A nanobody against a Fis family transcriptional regulator

The nanobody covers a surface where helices flank a β-strand, offering exposed backbone, nonpolar side chains and scattered charges. This surface belongs to a Fis family transcriptional regulator from an uncultured Shewanella species. Every structure and every judgment of binding here comes from prediction, with nothing measured.

Target sequence: MTKTEKKIDKNIREALTLACDEILELVPGFEWLTHQVDFKSVASTLKVSCIFATQIAQTNALYAQYDKQMSQLIQSKLANIGIHLKDIRQICFDNEEQCLAEHGGNWALRLAC

Starting nanobody: QVQLQESGGGLVQPGGSLRLSCAASGDISRRYRMGWYRQAPGHQRELVAVKGSSGYAYYTESVKGRFTISRDNARKMVYLQMNSLKPEDTAVYYCNAIRAAFDYNNEAYYDYWGQGTQVTVSS

Predicted starting complex, target first:
Amino acid sequence: MTKTEKKIDKNIREALTLACDEILELVPGFEWLTHQVDFKSVASTLKVSCIFATQIAQTNALYAQYDKQMSQLIQSKLANIGIHLKDIRQICFDNEEQCLAEHGGNWALRLAC
Amino acid sequence: QVQLQESGGGLVQPGGSLRLSCAASGDISRRYRMGWYRQAPGHQRELVAVKGSSGYAYYTESVKGRFTISRDNARKMVYLQMNSLKPEDTAVYYCNAIRAAFDYNNEAYYDYWGQGTQVTVSS
């Protein structure tokens, strides 16, 4: 990574850490999040993956509209560092149970899809 | 920063029990997922158990019903209770902590490991 790309990634990491820490307090069954980005086109390629412990926890969060609250929080934190996502579908939801069943728990493989 | 130190390993007969402890320095609040991994000679390190920030617990199939992971965030401790031990459980056991906001572009900053404790199960 170049010096400029490392600075951009640090800003993204810090913004998403703030969002993650708040989501952990708010949303039952949420476990962790990560991001993927092409530094040539940050706003259009930044993908945030929010991971629940179980499929049931993910479904319950959807019914309680926590998916919308999480998306709004993540968008707000990114906006504070000048990143405005182009599509709400850049924020994605998944769970450990399905990664285990479908990819043997290999998140690098599953996130590449 | 998080530093992890395992203890409680040793030599035990088949069918016996051990309790591994992992003492953490620094804050291992629910912002961290805690786990136990093991590595036998000539094998890749494998996940044994995870205790997530939400209270979720996962166990690899070969230890289900025999091993229990627990964590005490106030005392900064993680435990692995190992019952009905088998020779195939012989390995170095590692405590692991990983930040919930994980960045694959900076893994060493968010992925912490202890030095390991040897468990040997033999008659």

Residues are numbered sequentially along each chain, without an antibody numbering scheme. Each variant is compared with the parent sequence, the best design up to that point.

The first variant, R33A+A101I, is strongly disfavored by the calculation. In CDR1, Arg33 lies against target Trp32 and forms a salt bridge with target Glu96, and alanine keeps neither contact. In CDR3, Ile101 trades target Cys20 for Leu16 and Leu33. Either mutation could be responsible.

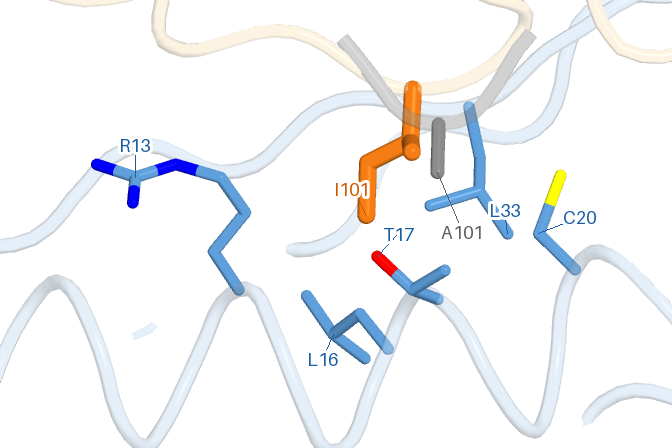
A101I near target Leu16, Thr17 and Leu33, with the old side chain gray, the new one orange and target residues blue. In every panel, a dashed line is a polar contact in that particular model; only those that persist from model to model count as bonds in the text.

With R33G alone, computed binding goes down sharply. Glycine has no side chain to reach target Trp32 or Glu96, so removing this arginine could also explain the previous result.

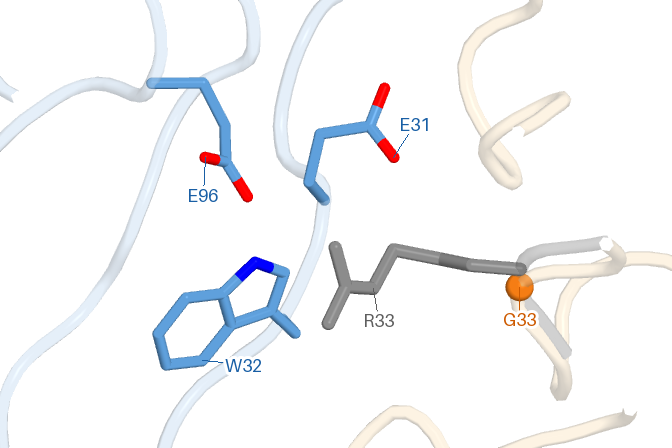
R33G beside target Trp32 and Glu96.

R31K+R33M is computed to be unfavorable. Binder Lys31 still touches target Asp21 but loses the salt bridge to it. Binder Met33 gives up target Glu96 while staying against Trp32, and this surviving contact may be why the penalty is milder than with glycine.

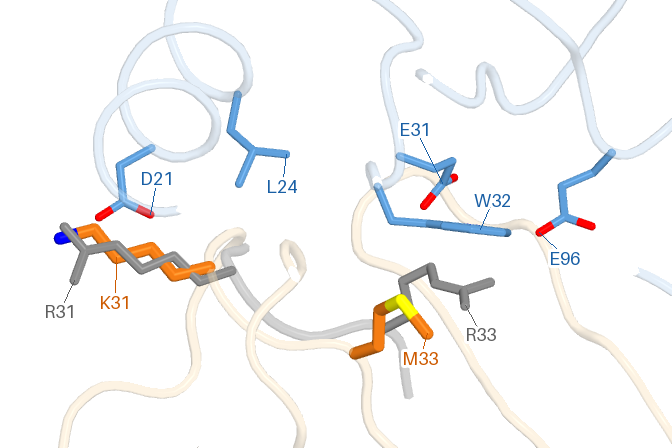
R31K+R33M with target Asp21, Trp32 and Glu96.

The calculation strongly disfavors R30E. Binder Arg30 donates a hydrogen bond to the backbone of target Leu24, whereas glutamate finds no lasting partner. A carboxylate cannot donate that bond, and nearby acidic target residues may repel it.

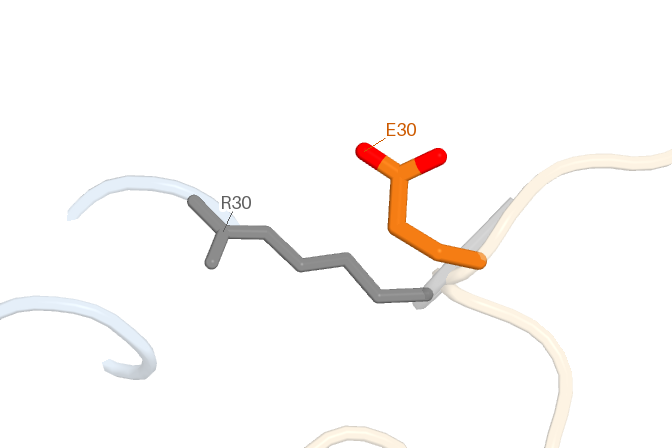
R30E, with the old binder superimposed on the new pose.

Computed binding goes down with D103F. In CDR3, Asp103 forms a salt bridge with target Arg13, although it sits near the like charge of target Asp9. Phenylalanine rests against target Arg13, Leu16 and His35, while binder Tyr110 stops packing against that arginine. The added nonpolar surface apparently does not repay these losses.

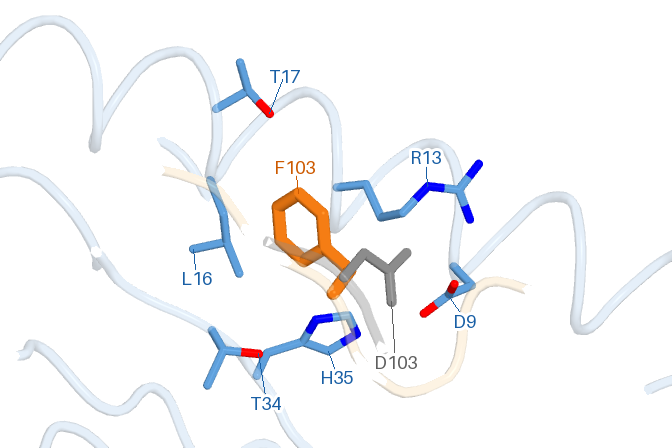
D103F among target Arg13, Leu16 and His35.

R30L+R99K is disfavored by the calculation. Binder Leu30 cannot hydrogen bond to target Leu24. In CDR3, Lys99 only grazes target Thr17, where arginine formed a salt bridge with target Asp21. As at position 31, conserving the charge does not conserve the bridge, although the two mutations' costs cannot be separated.

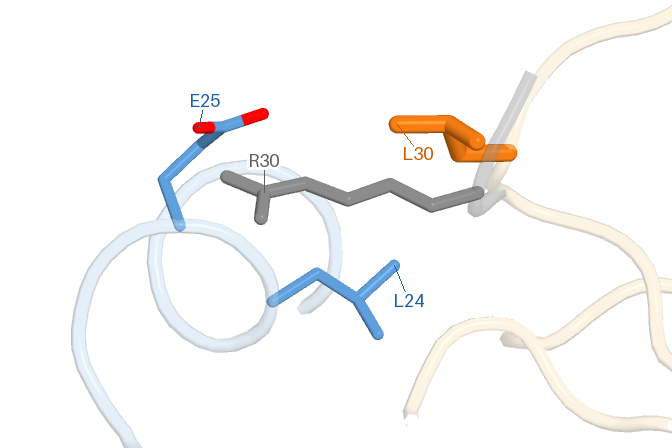
R30L near target Leu24 and Glu25.

R33Y is computed to be highly unfavorable. The complex cannot be modelled reliably, so no new contacts explain the result. Tyrosine does, however, lack the charge that pairs arginine with target Glu96.

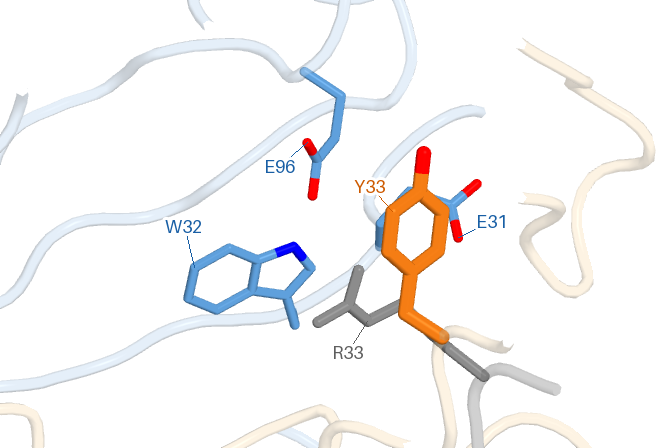
R33Y with target Glu31, Trp32 and Glu96.

For S53R+Y104F, computed binding goes down. In CDR2, Ser53 makes two hydrogen bonds with target Glu31. Arginine keeps only the one from its own backbone and reaches target Leu24, while binder Arg31 and Ser54 lose packing contacts. Binder Phe104 touches target Thr34 and Leu111, just as tyrosine does.

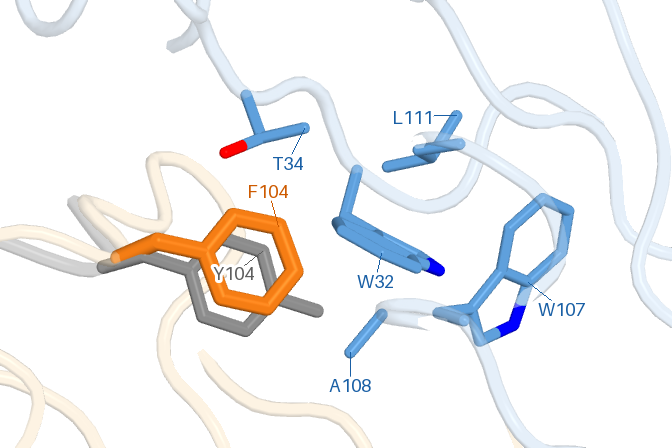
Y104F near target Thr34, Trp107 and Leu111.

S53R by itself is strongly disfavored by the calculation. The arginine hydrogen bonds to the backbone of target Leu24 and Phe30, but the salt bridge from binder Arg99 to target Asp21 disappears, along with packing by binder Arg31 and Ser54. The long side chain seems to unsettle the surrounding interface. Y104F evidently softens this penalty, though it is untested alone.

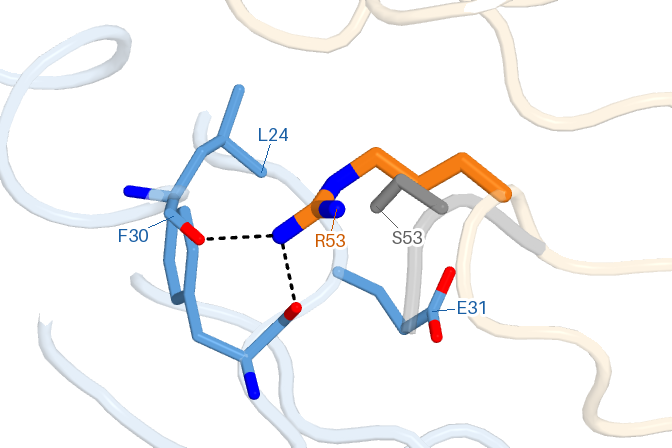
S53R beside target Leu24, Phe30 and Glu31.

A100W+Y104N sends computed binding down steeply. Binder Ala100 sits against target Trp32 and pairs with the backbone of target Leu33. Tryptophan instead meets target Leu16, Thr17 and Leu33, and binder Asn104 moves to target Gln36 and Val37. The pose shifts, and binder positions 100 and 102 both lose their backbone pairing, perhaps because the large ring prevents a close approach.

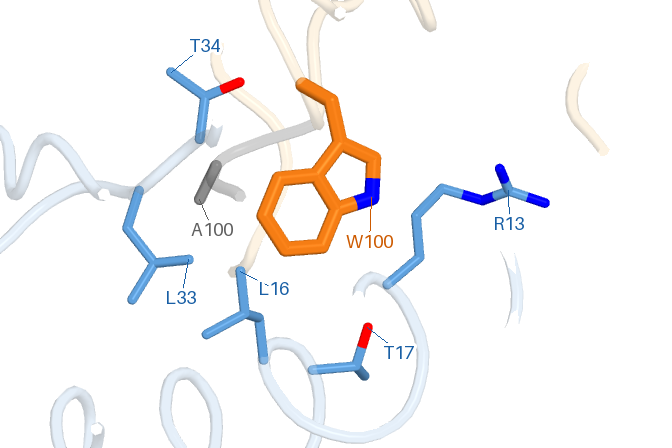
A100W near target Leu16, Thr17 and Leu33, with the old binder superimposed on the new pose.

S54P is computed to be very unfavorable. Binder Ser54 touches target Gly29 and hydrogen bonds to target Glu31 through both backbone and side chain. Proline, with neither an amide hydrogen nor a hydroxyl, holds no stable contact. The nanobody shifts, and its Arg30 and Ser53 lose their hydrogen bonds too.

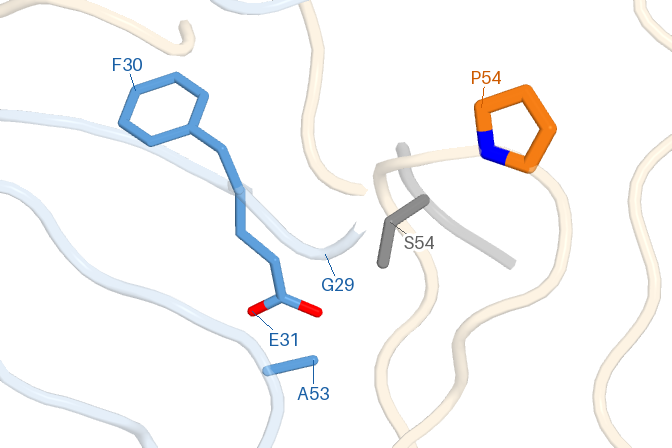
S54P beside target Gly29 and Glu31.

N105Q is favored by the calculation. Binder Asn105 contacts target Met1 and Asp9. Glutamine, one methylene longer, settles elsewhere, lying against target Trp107 and hydrogen bonding to the backbone of target Gly105 and Trp107. Its CDR3 neighbors rearrange: Tyr104 gains a hydrogen bond to target Glu96, Asp103 meets target Trp32, and Phe102 moves from that tryptophan to target Arg13. These gains appear to outweigh hydrogen bonds lost by binder Ser53 and Phe102. This variant becomes the parent sequence.

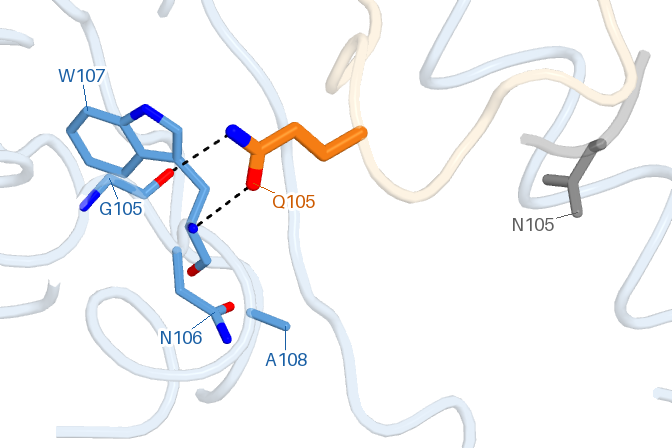
N105Q near target Gly105 and Trp107, with the old binder superimposed on the new pose.

With Q105D, computed binding goes down. Aspartate is shorter and has no amide to donate hydrogen bonds, which probably explains why it lets go of the target. The new contacts of binder residues 102 to 104 also vanish, so Gln105 stays.

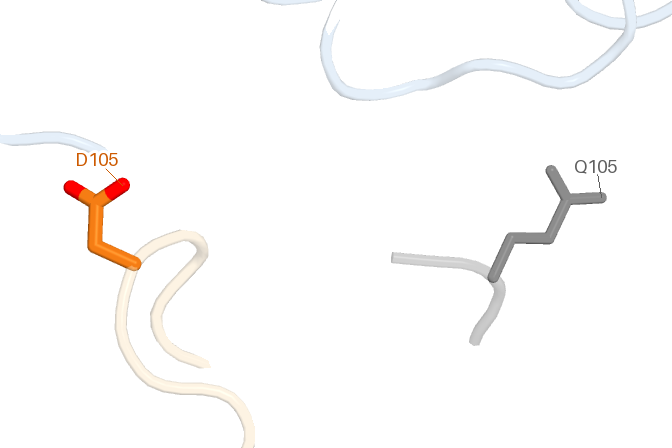
Q105D, with the old binder superimposed on the new pose.

The calculation heavily disfavors R99Y+E107D. Binder Tyr99 loses the link to target Asp21 and merely brushes target Thr17. Binder Asp107 retains glutamate's salt bridge with target Arg13, but loses a hydrogen bond to target Thr34 and approaches the negative charge of target Asp9. The pose shifts, and either mutation may contribute.

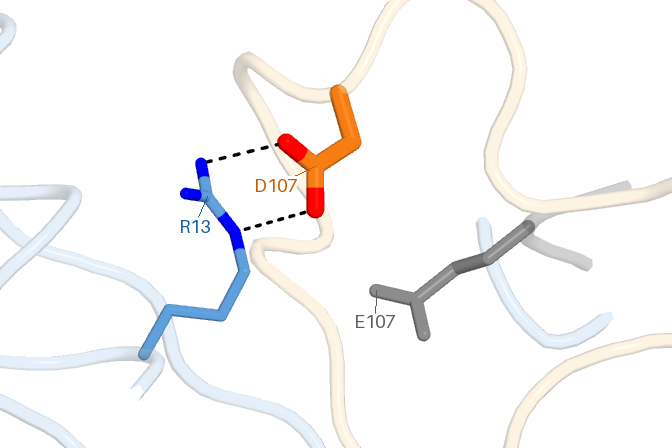
E107D near target Arg13, with the old binder superimposed on the new pose.

R99H leaves computed binding essentially unchanged. Histidine replaces the salt bridge to target Asp21 with a hydrogen bond and leans against target Thr17, apparently an even exchange. The parent sequence keeps Arg99.

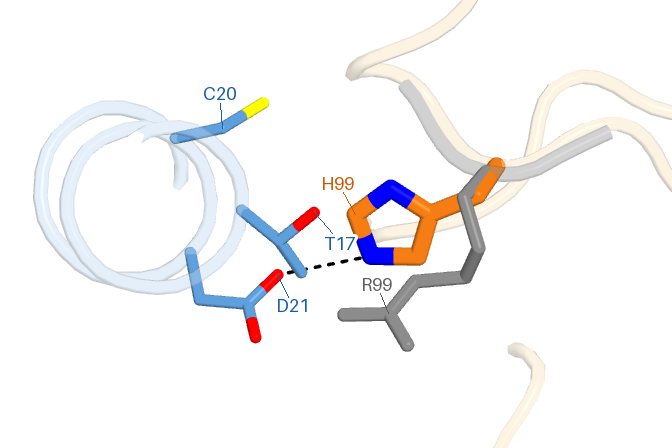
R99H with target Thr17, Cys20 and Asp21.

R99H+D103S is computed to be favorable, and both mutations are retained. Binder His99 again hydrogen bonds to target Asp21, now touching both Thr17 and Cys20, and binder Ala100 gains contact with target Leu24. Because R99H alone is neutral, the gain points to D103S, at least alongside histidine. Serine touches target Trp32 just as aspartate does, so its contacts do not explain the benefit. Burying an uncharged side chain may simply cost less.

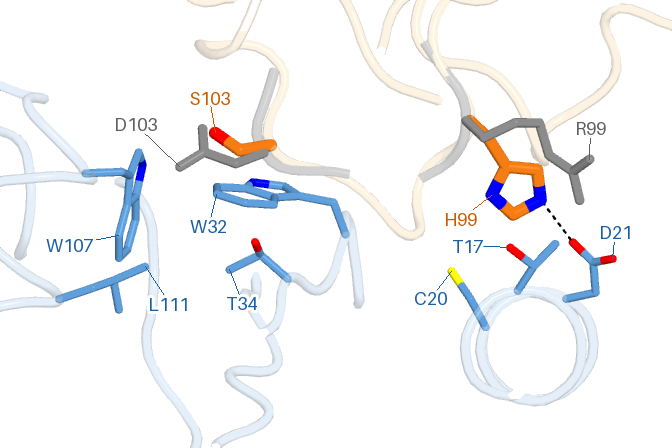
R99H+D103S with target Thr17, Cys20, Asp21 and Trp32.

The best design overall is R99H+D103S+N105Q. Its interface is confidently predicted, and its computed binding is far above that of the starting nanobody.

Final sequence: QVQLQESGGGLVQPGGSLRLSCAASGDISRRYRMGWYRQAPGHQRELVAVKGSSGYAYYTESVKGRFTISRDNARKMVYLQMNSLKPEDTAVYYCNAIHAAFSYQNEAYYDYWGQGTQVTVSS

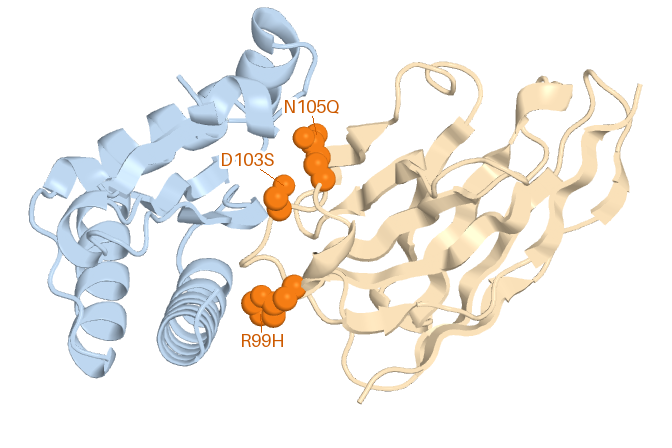
The final complex, with the target pale blue, the binder pale orange and the side chains that differ from the start as orange spheres.

Against this target, the predictions favor a binder whose CDR3 pairs with the backbone of target Leu33 through Ala100 and Phe102. In CDR1 they favor Arg33, which serves both target Trp32 and Glu96, and Arg30, a donor to the backbone of target Leu24. In CDR2 they prefer small, polar serines at 53 and 54, beside target Glu31.

Elsewhere in CDR3, the predictions favor histidine or arginine at 99 to engage target Asp21, serine at 103 alongside that histidine, and glutamine at 105 to reach the backbone around target Trp107, with Tyr104 bonding to target Glu96. They disfavor replacing the binder's arginines at 30 and 33, adding bulk at 53 or 103, placing proline at 54, and introducing an acid at 30 or 105. Bulk at 100 is also suspect, although that evidence comes only from a double mutation.